Scientist: A methionine stands out at this site, with the binder's first helix gathered around it. It belongs to our target, a FlgO domain-containing protein from Pseudomonadota.

The target sequence is: MKRLASPLLALLLAALAGCAQTSGPSYESARNSPFIQANHQAANALLQQLPGSGSTMIIATLVNVDALDRSSTMGRLVSEQISVRFTQAGQRMVEMKFRNNVYISQSQGELMLTREIHELANAHNAQAVIVGSYGESKDYVFINLKVIQPTTNVVLATHDYALPINDDVRVMLRAKRY

The starting minibinder, 74 residues long, is: SDEDEEIEEEIRKQMEYLKKIEEERGAEALSDEEKIYLRLLTKKFRAGGGDLIALFAHYIIADADLAAARRRRQ

In silico complex, binder last:
Amino acid sequence: MKRLASPLLALLLAALAGCAQTSGPSYESARNSPFIQANHQAANALLQQLPGSGSTMIIATLVNVDALDRSSTMGRLVSEQISVRFTQAGQRMVEMKFRNNVYISQSQGELMLTREIHELANAHNAQAVIVGSYGESKDYVFINLKVIQPTTNVVLATHDYALPINDDVRVMLRAKRY
Amino acid sequence: SDEDEEIEEEIRKQMEYLKKIEEERGAEALSDEEKIYLRLLTKKFRAGGGDLIALFAHYIIADADLAAARRRRQ
């Protein structure tokens, strides 16, 4: 009789301890998100390498180094959060999009993607393009960001950082785009 | 989108043009930029998909790295 009651009480205590440890996220936790803070700090590190304000900049989603033609929800959110900080610093941010006249020139000496980059920059009077890549390791996502002058291909600013792969980051890395 | 599909078709045509040059005249007929471009496009179309903007961003990165390497040699 006594031993049966003791295992049941221990199970109830374990359940209560588990519930206390699995409390859901809070608004304070969301406001102080390490993910957002890391990406804003990365944007600040780029801004410190760049002149002034009032520049027009084009930004693209980050690319996966293991799947060169793909991104993820994480890659898009990182670029958006960098764009938020750049806008707050007084830059004019433009999302990268193709133009309607992509096939006007069939020049054999000019690659279509190189021409499109130059035409996109000219159309927006953009001083730079912000791009980046990310690679997954076991416990971290390693990120490289570059700010590139489109006419000279000079890297104007660069920054490396890493994000720990917690459950939220893991979901964003695996989320399919629709 | 219909716009993305039109762009992808034009990029495919340029890939096929570069492949034809490589087949007829050898890899040495392609510039370093053309070799990178052909490699990236081949991977995109073999994968049967991919984000066109992500491909574009990767090309920008690769082109900048090539330009930096050339400046160091000069």

How do they fit together?

Colleague: That methionine is target Met112. Binder helix 2 touches its neighbours Leu111 and Leu113, while helix 3 lies across a largely nonpolar target surface that includes Val63, Phe98, Ile117, Val131 and Ile148. These structures are computed, and every effect on binding is a judgement drawn from a model's rating of the interface, with nothing measured.

Scientist: What happens with E34F and Y37L together, in binder helix 2?

Colleague: The mutant is a poorer predicted binder, so the start remains the incumbent. Binder Glu34 and Tyr37 both rest against target Leu111, and the tyrosine also reaches Leu113. Greasy replacements might seem suited to leucines, but the mutant has no reliable placement, and neither mutation can be blamed separately.

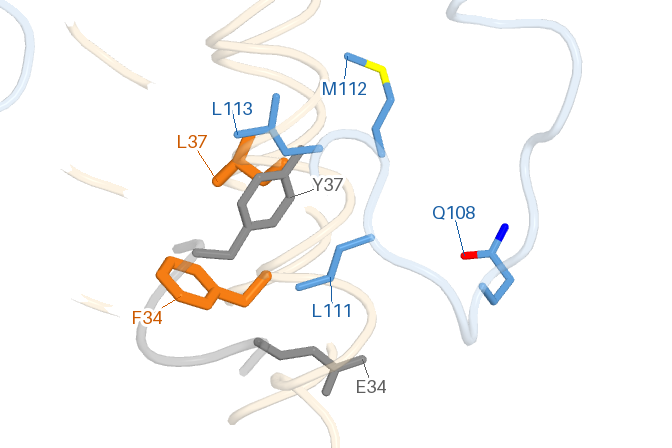
E34F and Y37L are shown near target Leu111, Met112 and Leu113, with old side chains gray, new ones orange and target residues blue. These views use one predicted model apiece and draw its polar contacts as dashes; the discussion ignores those that don't recur across predictions.

Scientist: And D63M, in helix 3?

Colleague: The modelled interaction gets much stronger, making this the incumbent. Binder Asp63 hydrogen-bonds to target Asn153, whereas methionine packs against it. Binder Ile60 also gains target Ile148, though it and Phe56 lose target Met96. Plausibly, a flexible, neutral side chain is easier to bury here than a charged one.

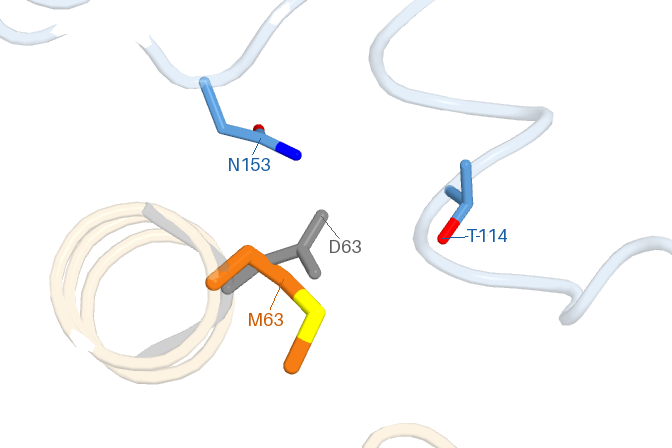
D63M is shown with target Thr114 and Asn153.

Scientist: With Met63 in place, what does Y37N do?

Colleague: It outperforms the incumbent in silico and is carried forward. Binder Tyr37 now touches target Leu111 and Leu113 and hydrogen-bonds to the Met112 backbone. Asparagine keeps only Leu111, and binder Leu55 loses target Leu113 as well. The contacts don't explain the gain.

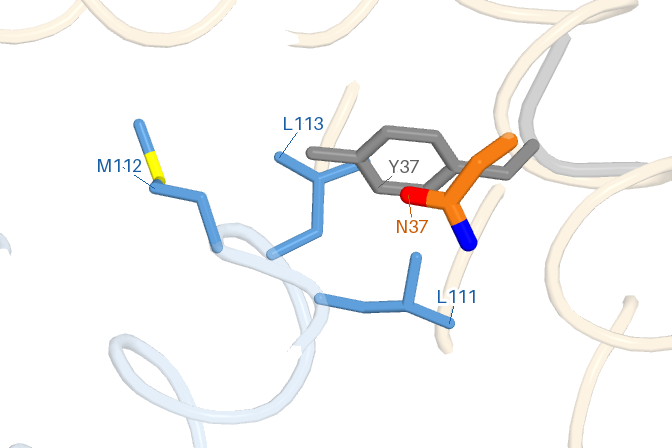
Y37N appears beside target Leu111, Met112 and Leu113.

Scientist: How about Q14Y, in helix 1?

Colleague: That is expected to be a far weaker binder, so Gln14 stays. The glutamine lies against target Leu111 and Met112 and hydrogen-bonds to the backbone of Glu110 and Met112. The mutant's position is uncertain, but a bulky ring probably cannot reproduce the bonds of a slender amide.

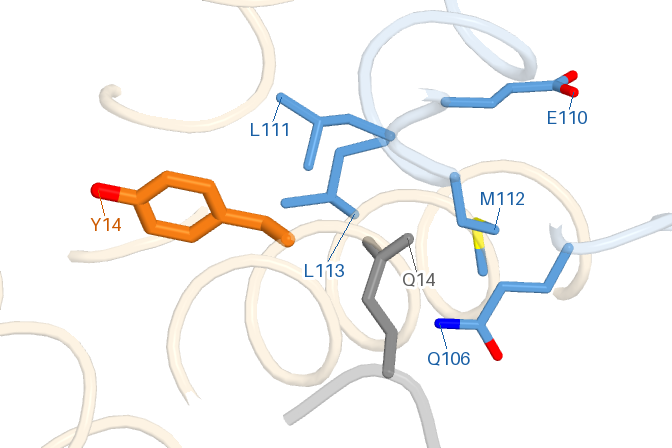
Q14Y is drawn with target Glu110, Leu111 and Met112.

Scientist: What does A57L do in helix 3?

Colleague: It underperforms badly in silico and is dropped. Binder Ala57 just grazes target Ala60, Thr61, Val63 and Val131. Leucine finds no lasting contact, the binder shifts, and its Ile53, Phe56 and Ile60 lose target Met96, Leu113 and Val131, respectively. I infer that the helix sits too close here to admit leucine.

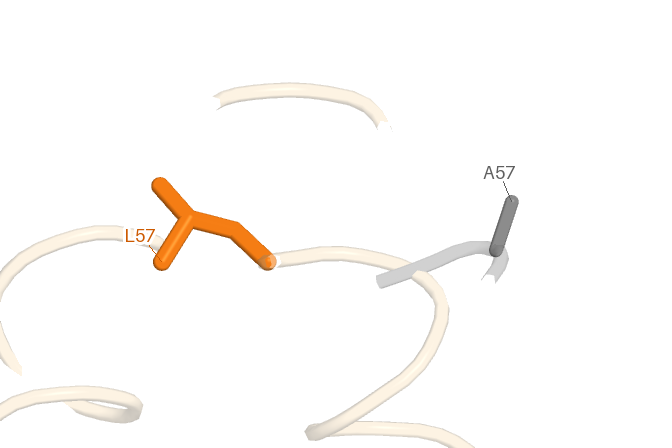
A57L is shown with no target residue near enough to draw.

Scientist: And A64I, further along that helix?

Colleague: The modelled interaction gets far weaker, so the alanine stays. Binder Ala64 sits against target Ile148, while the isoleucine mutant cannot be placed with confidence. A methyl group may be all that fits, and isoleucine's branching also suits a helix less well.

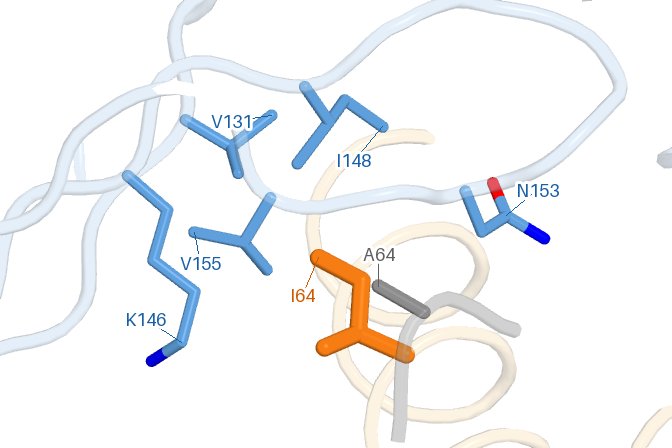
A64I is shown among target Val131, Lys146, Ile148 and Asn153.

Scientist: How does H58I fare, also in helix 3?

Colleague: It is a much poorer predicted binder and is set aside. Binder His58 contacts target Val63 and Leu68 and hydrogen-bonds to the Asn64 backbone. Isoleucine retains only Leu68, and the binder moves. This target loop seems to favor a flat ring that offers a polar bond along with packing.

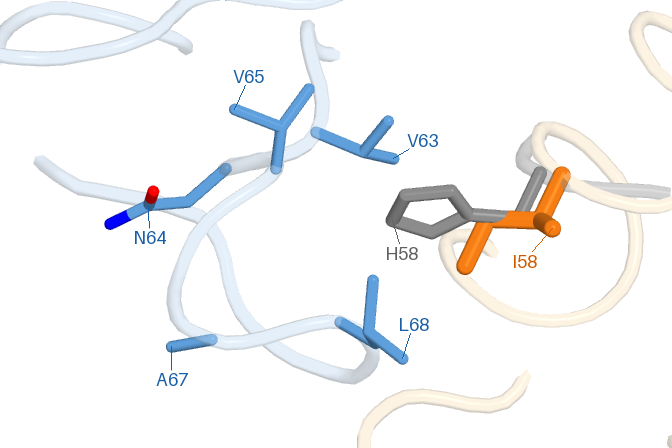
H58I appears with target Val63, Asn64 and Leu68.

Scientist: What about H58F combined with A57S?

Colleague: The pair underperforms in silico, and neither is kept. Binder Phe58 preserves the packing against target Val63 and Leu68 but cannot bond to Asn64. Binder Ser57 trades alanine's light touch for a hydrogen bond to the backbone of target Thr61. Losing histidine's bond would fit both mutants at 58, although the serine could also carry a cost.

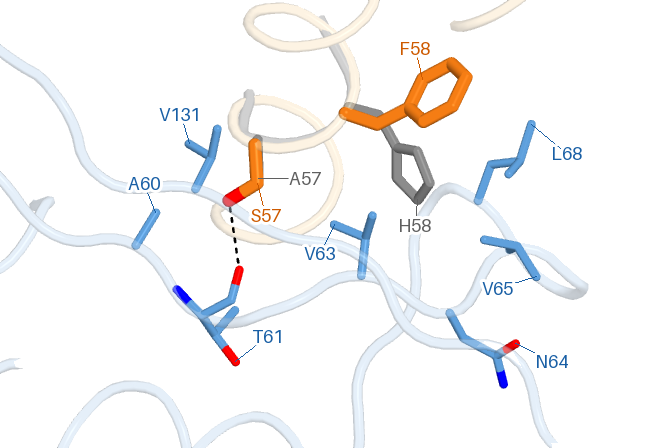
A57S and H58F are drawn with target Thr61, Val63, Asn64 and Leu68.

Scientist: Take I11L in helix 1 with I61F in helix 3. What follows?

Colleague: This mutant is expected to be a stronger binder and becomes the incumbent. Binder Leu11 keeps isoleucine's contact with target Met112 and adds Leu113. Binder Phe61 still covers target Val131 and Gly132 but extends to Ser133 and Lys146, and binder Lys43 gains a hydrogen bond to the backbone of target Asp66. The broad ring may cover the target's strands more fully, but the credit cannot be divided between the mutations.

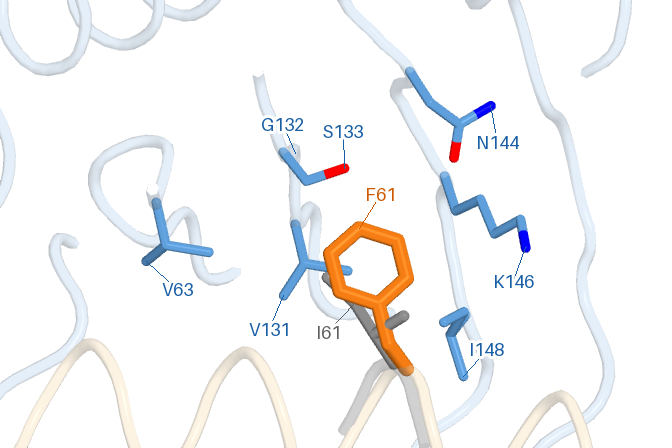
I61F is shown against target Val131, Gly132, Ser133 and Lys146.

Scientist: And E10L with L11S, both in helix 1?

Colleague: The modelled interaction weakens sharply, leaving the incumbent in place. Binder Glu10 and Leu11 both lean on target Met112, with the leucine also on Leu113. No dependable arrangement emerges for the mutant. Serine may remove needed nonpolar cover, though the loss of glutamate could matter too.

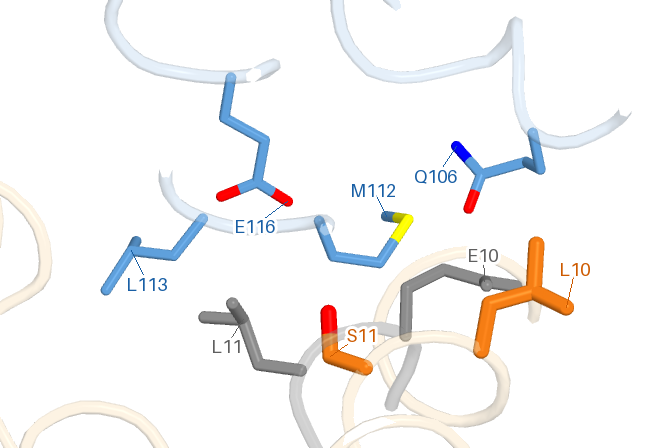
E10L and L11S appear near target Met112, Leu113 and Glu116.

Scientist: What of L18F in helix 1 with D51W, in the loop before helix 3?

Colleague: They make a far poorer predicted binder and are discarded. Binder Leu18 has no consistent target contact, but Asp51 forms a salt bridge with target Arg70 and a backbone-to-backbone hydrogen bond with Leu68. Tryptophan cannot supply that charge, which is a plausible cause. Still, the mutant's placement is unreliable, and L18F may contribute.

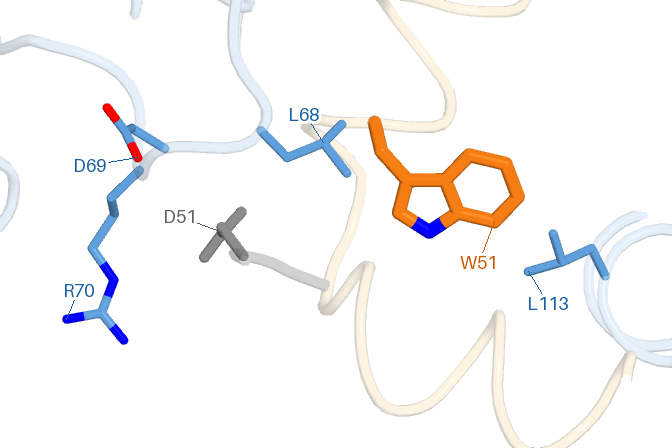
D51W is drawn with target Leu68, Asp69 and Arg70.

Scientist: How do N37D in helix 2 and D65H in helix 3 do together?

Colleague: They underperform by a wide margin in silico, so the incumbent holds. Binder Asn37 touches target Leu111, and binder Asp65 makes a salt bridge with target Lys146. With no trustworthy mutant complex, I can only suggest that adding a charge beside leucine, removing the salt bridge, or both are costly.

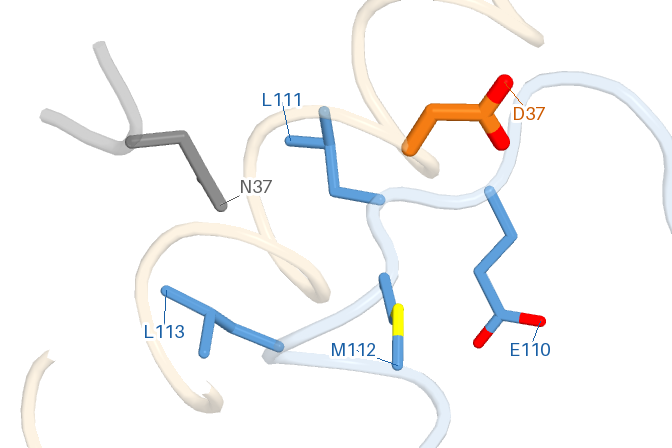
N37D is shown beside target Glu110, Leu111 and Met112.

Scientist: And R71E, near the end of helix 3?

Colleague: The modelled interaction is essentially unchanged, and Arg71 is retained. The arginine only brushes target Val154, and glutamate makes no persistent contact. Binder Glu3 loses target Arg99 without evident cost. Position 71 is probably too peripheral for charge reversal to matter.

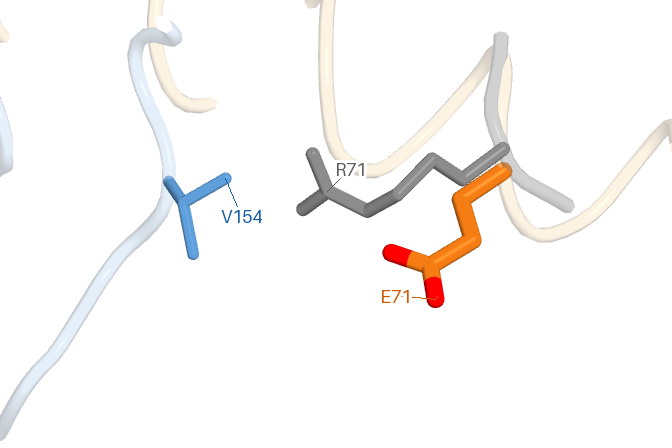
R71E appears with target Val154.

Scientist: What if N37Y puts the tyrosine back in helix 2?

Colleague: That is expected to be a weaker binder, so Asn37 stays. Where asparagine touches only target Leu111, tyrosine regains Leu113 and the hydrogen bond to the Met112 backbone. Target Met96 also exchanges binder Ile53 for Phe56 and Ile60. Both comparisons favor asparagine despite its sparser contacts, perhaps because the large ring alters how helix 3 settles.

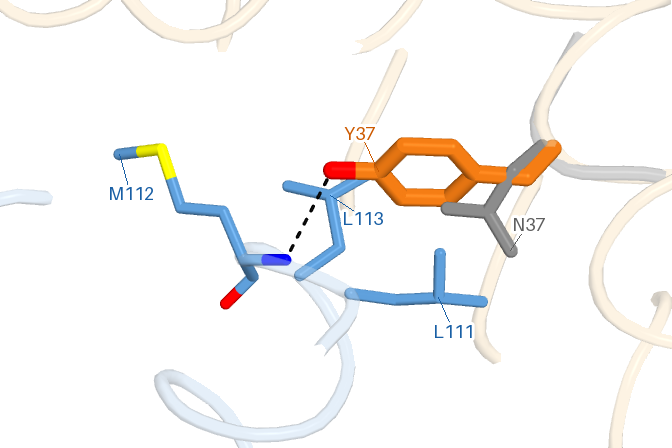
N37Y is drawn with target Leu111, Met112 and Leu113.

Scientist: What comes of K43Y, in the same helix?

Colleague: It is a much poorer predicted binder and is not kept. Binder Lys43 lies along target Leu68 and hydrogen-bonds to the Asp66 backbone. The mutant's contacts are uncertain, but a rigid ring presumably cannot match lysine's flexible stem and charged tip beside this acidic loop.

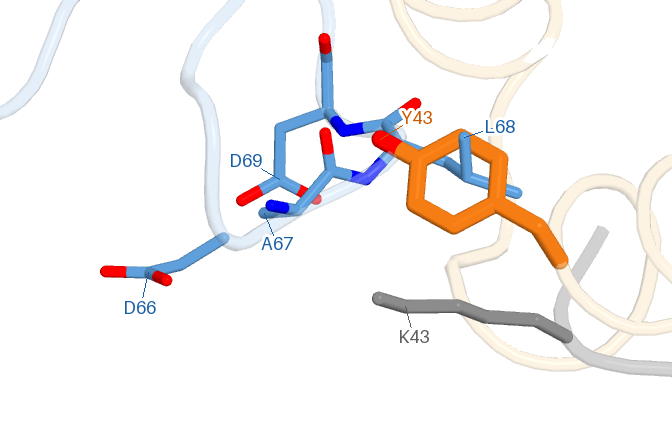
K43Y is shown near target Asp66, Ala67, Leu68 and Asp69.

Scientist: And A54L, early in helix 3?

Colleague: The modelled interaction gets weaker, so alanine remains. Binder Ala54 touches target Val63 and Leu68, while leucine reaches Val63, Asp69, Arg70 and Ser71. However, binder Lys43 and Asp51 lose their hydrogen bonds to that loop's backbone, suggesting that the extra bulk disturbs a close fit.

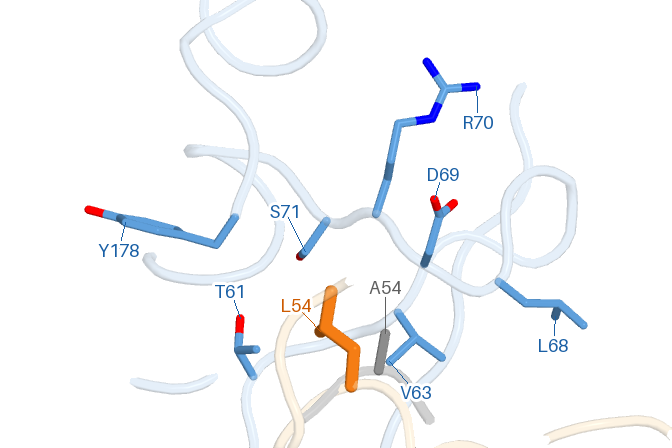
A54L appears with target Val63, Leu68, Asp69, Arg70 and Ser71.

Scientist: Which design ranks highest overall?

Colleague: The one carrying I11L, Y37N, I61F and D63M. It is a far better predicted binder than the start, with a confidently modelled interface.

Its sequence is: SDEDEEIEEELRKQMEYLKKIEEERGAEALSDEEKINLRLLTKKFRAGGGDLIALFAHYIFAMADLAAARRRRQ

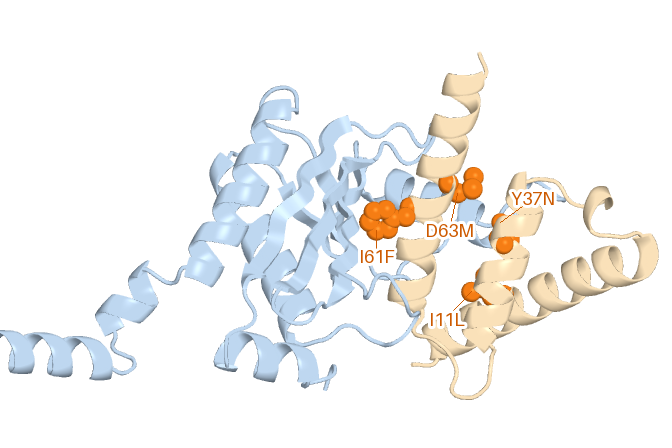
The whole final complex shows the target in pale blue and the binder in pale orange, with side chains that differ from the start as orange spheres.

Scientist: So what does this target want from a binder?

Colleague: The predictions favor a closely seated helix 3, with binder Ile53, Phe56, Tyr59 and Ile60 covering nonpolar surface and methionine rather than aspartate at 63. They also favor Leu11 and Phe61, assessed as a pair, and asparagine over tyrosine at 37.

Around that core, they favor keeping binder Gln14, Lys43 and His58 for hydrogen bonds to the target backbone. The acids at binder 51 and 65, facing target Arg70 and Lys146, also look worth keeping, though that evidence comes from double mutants. The changes to avoid, by these predictions, are bulky side chains at binder alanines 54, 57 and 64, and greasy or aromatic replacements for those polar anchors.